# Reading a nanobody interface on a core-binding domain

An asparagine stands on one of the target's helices, its amide able both to give and to accept hydrogen bonds, with leucines on one side and an aspartate on the other. The target is a core-binding (CB) domain-containing protein from Pseudomonadota, possibly just one domain of it, and the binder is a nanobody of 120 residues.

Target sequence: MTLQHITQMFLQHCRYGKKLSEKTLAAYTIDLNDFLACLGSERALITCDRDAIRQFLTYLQDVKQLKASSIKRRVACVKAMFRWLEVEELADNPFHKMSIAIKTPHLLPKSLCAGSAET

Starting nanobody: QVQLQESGGGLVQPGGSLRLSCAASGSLSSDYVFGWYRQTPGNQRELVATISSNGLIVYADSLKGRFTISRENAENTVYLQMNSLKPEDTAIYYCKYEAETRNDDIEDYWGQGTQVTVSS

Predicted complex (target, then binder):
Amino acid sequence: MTLQHITQMFLQHCRYGKKLSEKTLAAYTIDLNDFLACLGSERALITCDRDAIRQFLTYLQDVKQLKASSIKRRVACVKAMFRWLEVEELADNPFHKMSIAIKTPHLLPKSLCAGSAET
Amino acid sequence: QVQLQESGGGLVQPGGSLRLSCAASGSLSSDYVFGWYRQTPGNQRELVATISSNGLIVYADSLKGRFTISRENAENTVYLQMNSLKPEDTAIYYCKYEAETRNDDIEDYWGQGTQVTVSS
Repeated sequence: MTLQHITQMFLQHCRYGKKLSEKTLAAYTIDLNDFLACLGSERALITCDRDAIRQFLTYLQDVKQLKASSIKRRVACVKAMFRWLEVEELADNPFHKMSIAIKTPHLLPKSLCAGSAET
Repeated sequence: QVQLQESGGGLVQPGGSLRLSCAASGSLSSDYVFGWYRQTPGNQRELVATISSNGLIVYADSLKGRFTISRENAENTVYLQMNSLKPEDTAIYYCKYEAETRNDDIEDYWGQGTQVTVSS
């Protein structure tokens, strides 16, 4: 199962399962474009671990040079995808117990802000 | 600032094929989503397919693989190959272009539509 396949499944779910607006679906599609450009469309989902997420953050900051709000939106989209994958039992969630530190104050929330507890 | 021109519609017999084209011009983003939508009288526009700048594709579930969306690399043109056409595919087909603005908003643009008629 490749990242391209799983991102297409997620967008399908967002459209028909969650019935998200056209604007949100377009934003998610753009966010996932960056995710695939960074990690590779043919990359196996099983390899998408914590290090892959840090590679994505570095890519958004250093290669794309996106502003803080744009980075936050992309991260929120990818988090939503991995929550869905975890619920569907298709992947572990690499964001669990992950602390995300971004250069700007707007992106210094802990990766555990979604209520994940350390055990 | 973005203009869309659809072409390739027309009259075709059941079982036939058509290829729709949508050419975009103007101030285009490197990050975009193209889409094909269709509309019958008295109904809202429904999704047919979308394709992103990185090749992410979504199809409407109801179309069962009869339609294929594609794009030209290095060109701002998107295609819809429609095979095994049925009378229920009769509609106006619209191209949509969506792109992110500098404010993280999504702007969209619509073409004028092209008529597809499937009739014996």

Every structure here is a computer model, and every effect on binding is predicted from such models, not measured. Numbering runs sequentially along each chain and follows no antibody scheme.

Our asparagine is the target's N33. The nanobody's CDR2 lies against it and reaches to the target's Q8 and L11, CDR1 sits near T29 and D34, and CDR3 extends toward R73 and R74. Each candidate makes one swap in the nanobody and faces the incumbent, the best design so far.

## CDR2 and CDR3 against the helices

Is S to N at position 52 likely to hurt the interaction? Yes, the prediction is that it hurts badly. In the starting design, this CDR2 serine hydrogen-bonds to the target's N33. With asparagine, the model finds no trustworthy placement for the nanobody, so there are no new contacts to read. Asparagine can form hydrogen bonds too, but perhaps only a short side chain fits here.

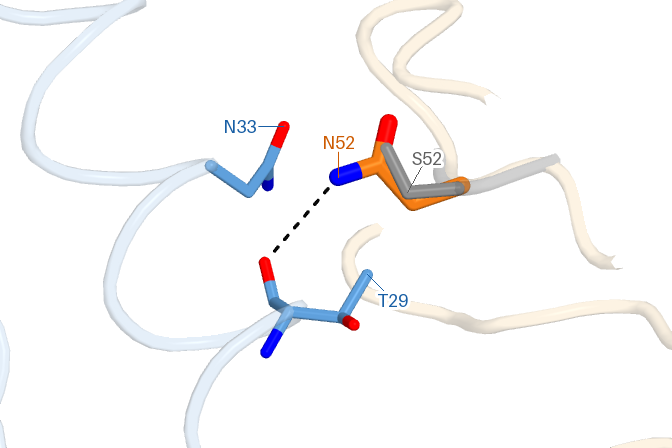
S to N at position 52 beside the target's T29 and N33, with the old side chain in gray, the new one in orange and target residues in blue. Throughout, dashed lines are the polar contacts of just the one model drawn; the description keeps to bonds found in a majority of the models.

Would a candidate with I to D at position 106 outcompete the incumbent? No, it is predicted to lose by a wide margin. This CDR3 isoleucine rests against the target's K23, A26 and A27, and makes a backbone hydrogen bond to K23. The aspartate version cannot be placed with confidence. A nearby lysine might seem to invite an acid, but alanines offer a charge nothing, and the patch probably needs nonpolar cover.

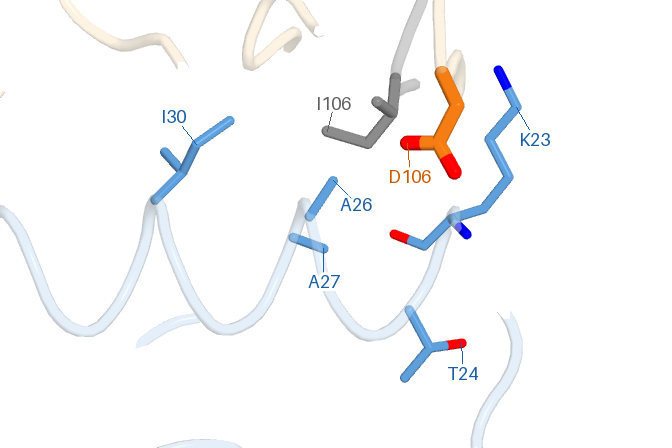
I to D at position 106, laid onto the earlier design's pose, near the target's K23, A26 and A27.

Is predicted binding lower or higher after L to I at position 56? Higher. The CDR2 leucine touches the target's Q8, L11, L32 and L36, and isoleucine keeps all but L11. Elsewhere, the nanobody's Y37 settles against the target's E22, and its N54 gains a backbone hydrogen bond to N33. Isoleucine is just as greasy but branches nearer the backbone, which may let its neighbours seat better. This candidate becomes the incumbent.

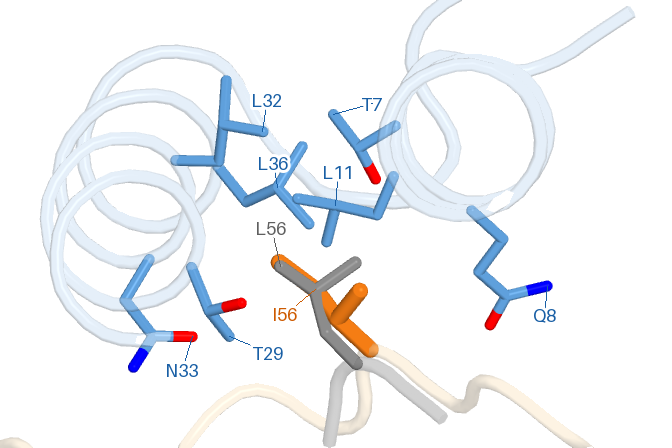
L to I at position 56 among the target's Q8, L11, L32 and L36.

With R to Y at position 102, does the nanobody still hold on as well? Yes, about as well in the model. Both residues make a backbone hydrogen bond from CDR3 to the target's K67. Such a bond needs no particular side chain, which probably explains the tie. A tie leaves the incumbent in place.

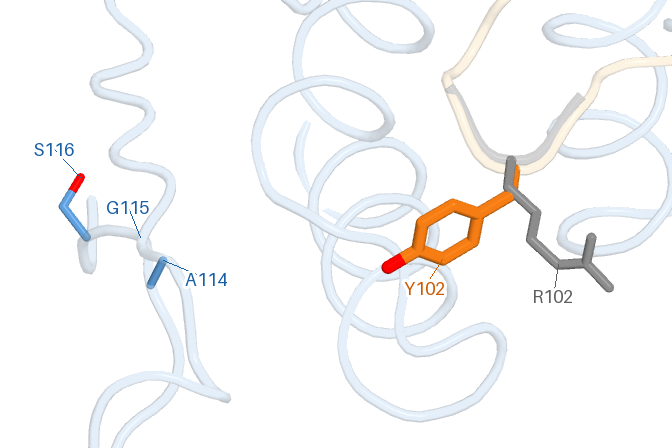
R to Y at position 102, with the target's A114, G115 and S116.

## CDR2 along the first helix

Should we expect Y to L at position 59 to weaken the interaction? No, it probably stays the same. Leucine keeps the tyrosine's backbone hydrogen bond to the target's Q12, although the nanobody's D61 stops leaning on the target's Y16. The aromatic ring appears to contribute little.

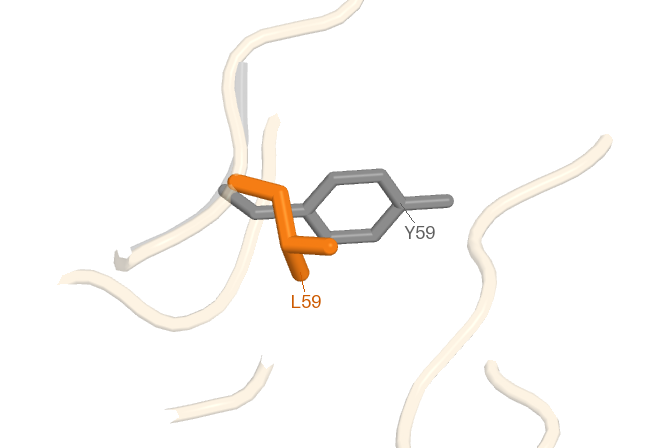
Y to L at position 59, with no target residue close enough to be drawn.

Would I to T at position 57 beat the incumbent? Plausibly not, as the predictions are evenly matched. The backbone hydrogen bond to the target's Q8 survives, and the threonine hydroxyl adds its own bond to Q8. Why no gain? Possibly because a new hydrogen bond often just replaces one made with water.

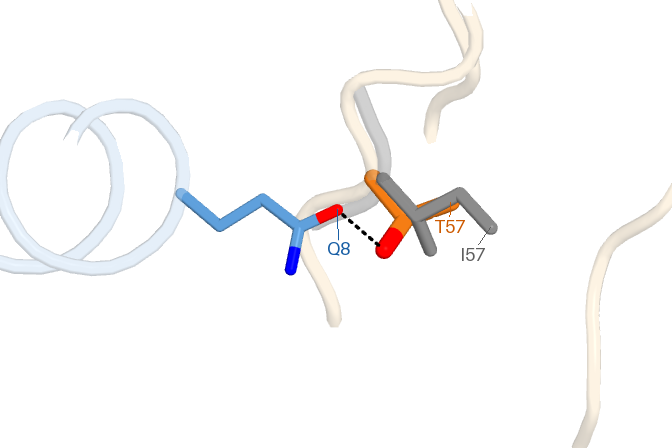
I to T at position 57 next to the target's Q8.

Does computed binding rise or fall after I to F at position 56? It falls steeply. Isoleucine touches the target's Q8, L32 and L36, whereas the ring spreads over T7, Q8, L11, T29 and L36, giving up L32. The nanobody loses the hydrogen bonds from its G55 backbone to Q4 and from its D61 to Q12, while its N54 changes how it bonds to N33. The ring seems too bulky, reaching more of the target while disturbing the contacts around it.

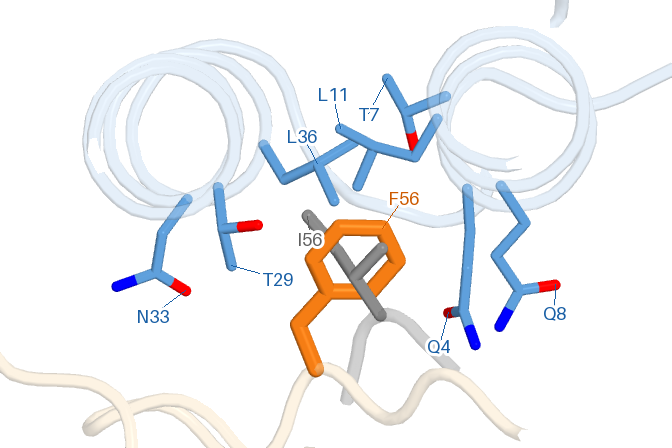
I to F at position 56, surrounded by the target's T7, Q8, L11, T29 and L36.

After V to T at position 58, is the grip as good as before? Yes, it is predicted to be about equal. Threonine has nearly valine's shape and lies against the target's L11 just as valine does. A salt bridge between the nanobody's K96 and the target's E22 disappears at no evident cost.

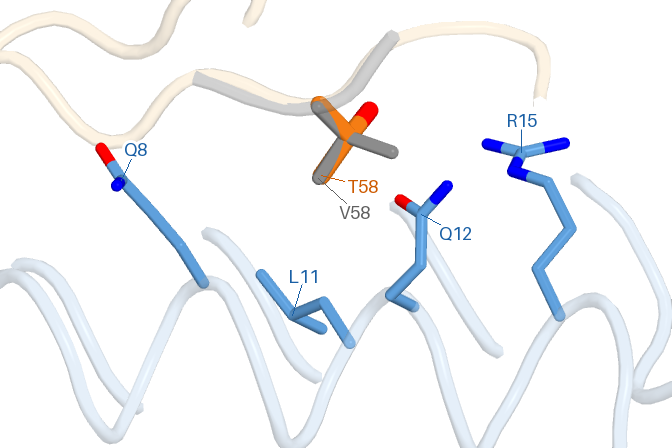
V to T at position 58, near the target's Q8, L11, Q12 and R15.

## The CDR2 turn

Is N to D at position 54 likely to do harm? No, predicted binding hardly changes. Asparagine lies against the target's N33 and makes backbone-mediated hydrogen bonds with it. Aspartate still bonds to N33, but brings its negative charge close to the target's D34. The nanobody moves, gaining framework contacts from Q44 and R45 to the target's Y16, while losing the salt bridge from its D31 to K64 and the contact of its Y37 with E22. Gains and losses may simply cancel.

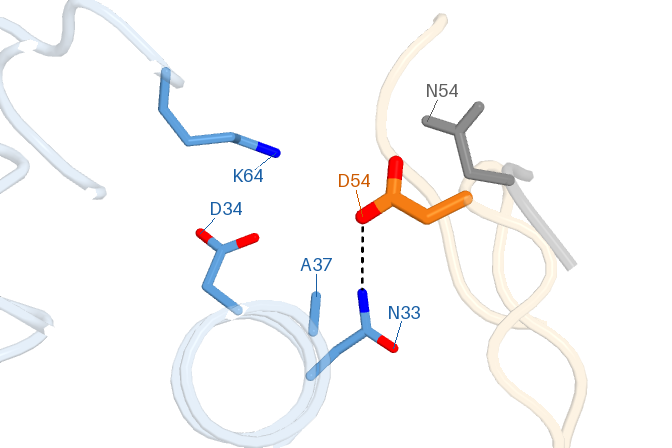
N to D at position 54, with the old binder laid onto the new pose, near the target's N33, D34 and A37.

Would S to D at position 52 win against the incumbent? No, it is expected to lose heavily. Aspartate touches the target's N33 but lacks the serine's hydrogen bond. The nanobody repositions, and its Y37 and L47 part from the target's E22 and R15. New salt bridges, from its D104 to K67 and its D108 to K23, do not make up the difference. Both the neutral amide and the acid fare poorly here, which suggests that serine's small size and hydroxyl matter more than charge.

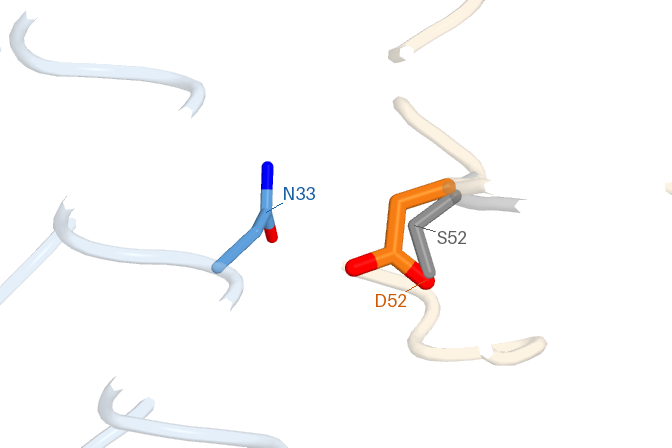
S to D at position 52, with the old binder laid onto the new pose, beside the target's N33.

Is modelled binding weaker or stronger after S to T at position 53? Neither, it is essentially the same. This serine also hydrogen-bonds to the target's N33, which threonine only grazes. The nanobody's D31 picks up a hydrogen bond to N33, possibly compensating.

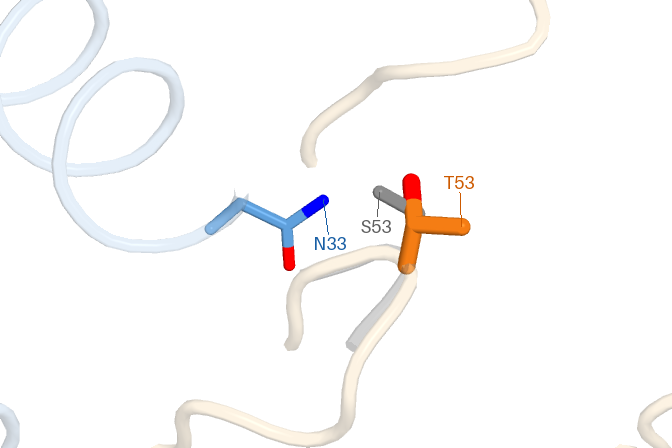
S to T at position 53 beside the target's N33.

## The loops around the basic patch and N33

Does the nanobody hold on equally well with R to I at position 102? Yes, according to the prediction. The backbone hydrogen bond to the target's K67 persists, and the nanobody's D108 gains a salt bridge to K23. Charged, aromatic and aliphatic residues all tie here, so the side chain seems to matter little.

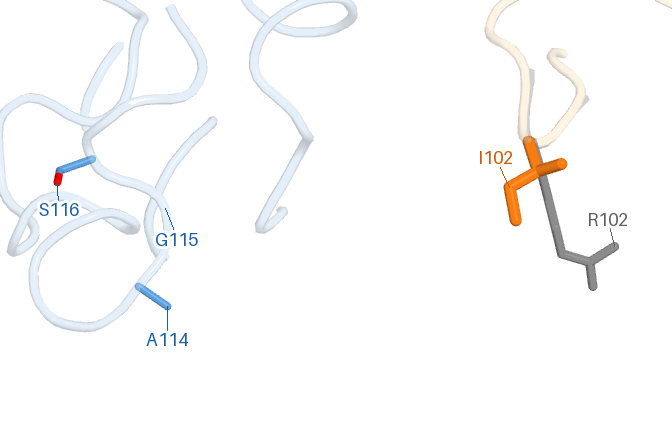
R to I at position 102, with the target's A114, G115 and S116.

Might E to D at position 100 hurt the interaction? No, it is expected to stay about level. This CDR3 glutamate forms salt bridges with the target's R73 and R74. The shorter aspartate keeps them and also touches I30. Arginines are long and flexible, so they can presumably meet either acid.

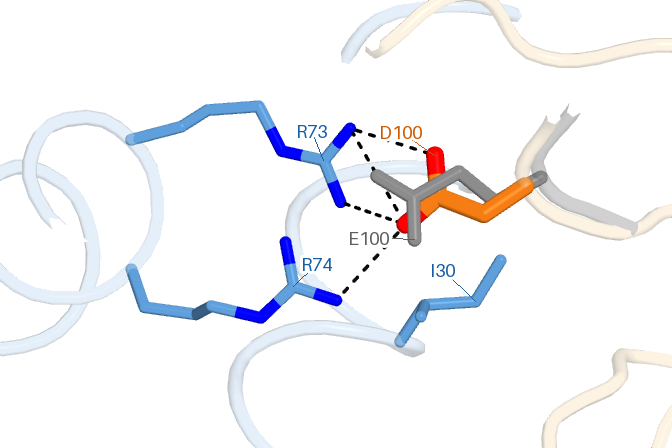
E to D at position 100, facing the target's I30, R73 and R74.

Would D to Y at position 31 outcompete the incumbent? No, plausibly it would lose. This CDR1 aspartate has a mixed situation, forming a salt bridge with the target's K64 while sitting near the like charge of D34. Tyrosine removes the charge, lies against I30 and K64, and hydrogen-bonds to K64, but the nanobody's I56 loses touch with Q8. Any relief from repulsion may be outweighed by the lost salt bridge and the ring's bulk.

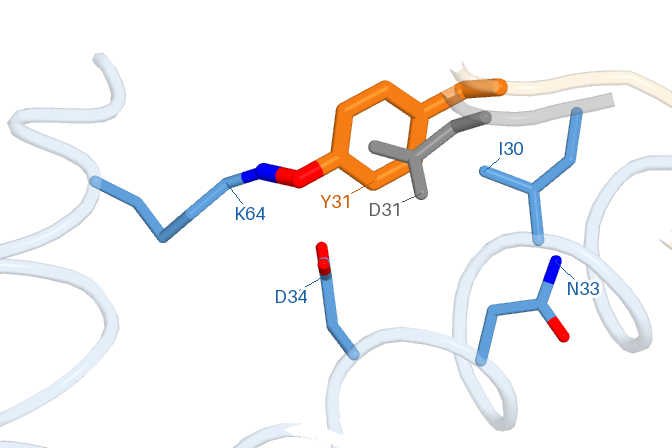
D to Y at position 31 among the target's I30, N33, D34 and K64.

Is predicted binding lower or higher after D to G at position 104? It is much the same. The CDR3 aspartate hydrogen-bonds to the target's S69 and S70, and its backbone bonds to R73. Glycine keeps only the backbone bond, and the nanobody's R102 lets go of K67 too. The contacts do not explain why these losses cost so little.

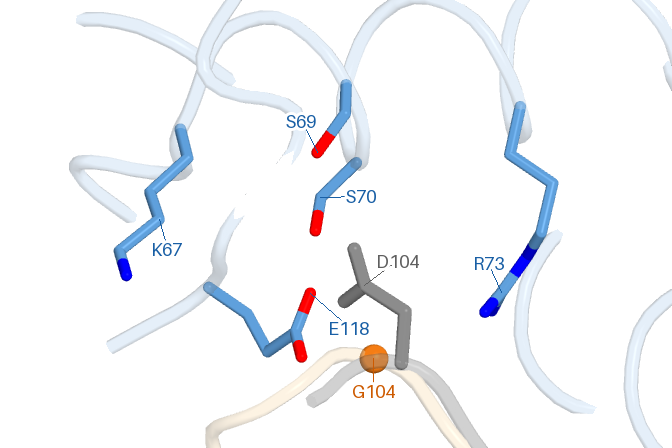
D to G at position 104, near the target's K67, S69, S70 and R73.

With N to Y at position 54, does the nanobody keep its hold? Yes, just as well in the model. The asparagine's hydrogen bonding with the target's N33 gives way to a ring lying across N33, L36 and A37. Nonpolar contact appears to be a fair exchange, and this position evidently has room for it.

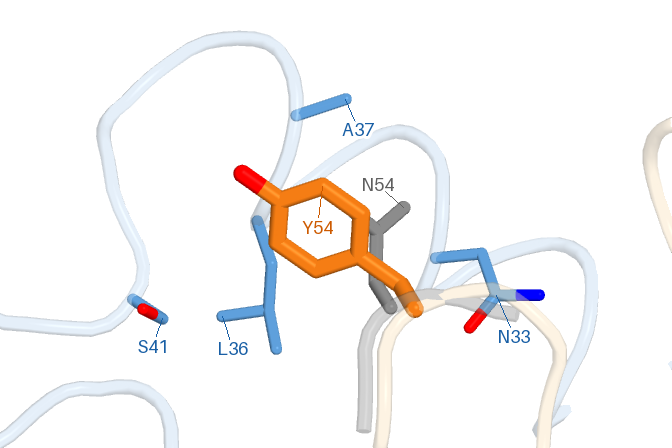
N to Y at position 54, beside the target's N33, L36 and A37.

## CDR1 against the second helix

Is D to N at position 31 likely to hurt the interaction? No, it is predicted to help. The salt bridge to the target's K64 goes, and so does the repulsion from D34. Asparagine hydrogen-bonds to N33, D34 and the backbone of I30, and nestles against I30 and N33, though the nanobody's N54 gives up its bond to the N33 backbone. The likely reason is that an amide of aspartate's size can donate hydrogen bonds, turning D34 into a partner. This candidate takes over as incumbent, carrying I56 with it.

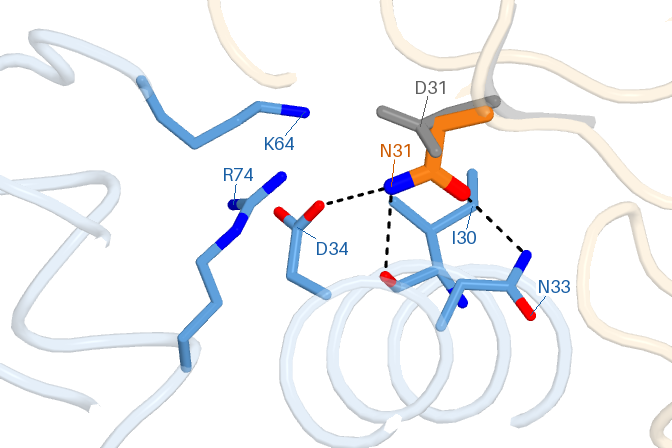
D to N at position 31 among the target's I30, N33, D34 and K64.

Would V to I at position 33 of the nanobody overtake the incumbent? Plausibly not, since they look evenly matched. Valine touches the target's T29, and isoleucine extends to A26 and I30 as well. Meanwhile the nanobody's E98 loses its contact with A26, so the extra carbon may mostly take over a neighbour's role.

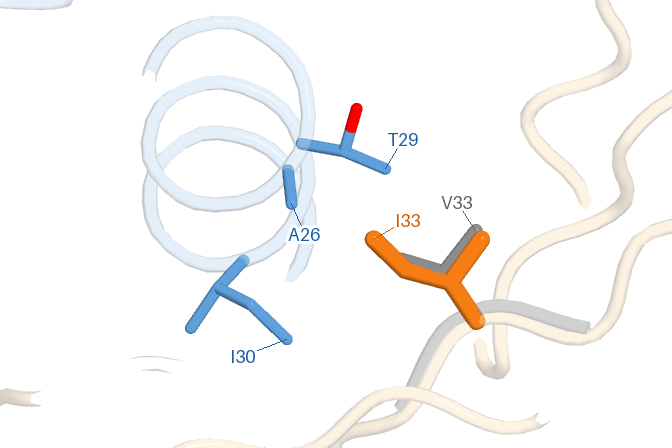
V to I at nanobody position 33, against the target's A26, T29 and I30.

Does computed binding go down or up after N to E at position 31? Down. Glutamate restores the salt bridge to the target's K64, but again puts a negative charge near D34. The asparagine's hydrogen bonds to I30, N33 and D34 vanish, as does the backbone bond from the nanobody's Y32 to N33. Both acids trail asparagine here, which suggests that pairing with K64 is worth less than suiting D34 and its neighbours.

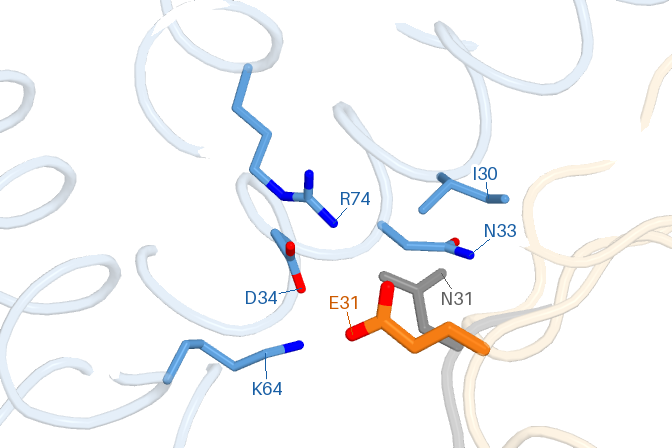
N to E at position 31 among the target's I30, N33, D34 and K64.

## The whole interface

The best design carries two swaps, L to I at position 56 and D to N at position 31. It is predicted to bind far better than the starting nanobody, and its interface is modelled with confidence.

Final nanobody: QVQLQESGGGLVQPGGSLRLSCAASGSLSSNYVFGWYRQTPGNQRELVATISSNGIIVYADSLKGRFTISRENAENTVYLQMNSLKPEDTAIYYCKYEAETRNDDIEDYWGQGTQVTVSS

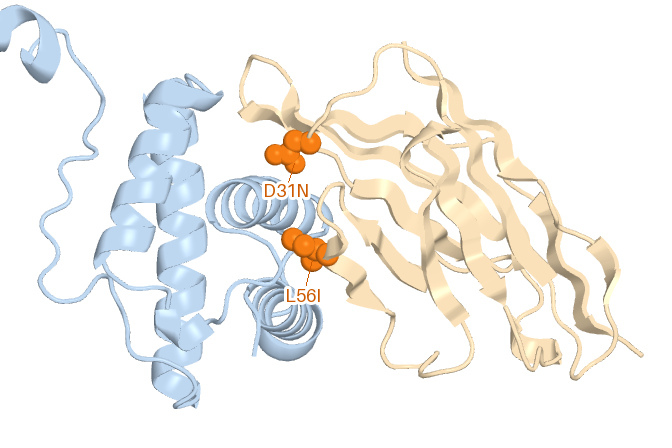
The whole final complex, with the target in pale blue, the nanobody in pale orange and the side chains that differ from the start as orange spheres.

So what does this target want? Around its N33, the predictions favor small, neutral hydrogen-bonding side chains on the binder: serine at position 52 and asparagine at position 31, where the amide also pairs with the target's D34. Against the target's L32 and L36, they favor a medium-sized aliphatic residue at position 56, with isoleucine ahead of leucine. Over its A26 and A27, they favor keeping the nonpolar isoleucine at position 106, though aspartate is the only alternative tried.

Either acid at position 100 serves the target's R73 and R74, but no candidate tests whether the charge is necessary. Binder positions 57, 59 and 102 bond through the backbone and tolerate the swaps tried, as do positions 33, 53, 54, 58 and 104.

The predictions argue against an amide or acid at position 52, an aromatic ring at 56 or 31, and a negative charge at 31 or 106. On this surface they favor side chains that fit the space and suit their immediate neighbours over those that merely add contacts.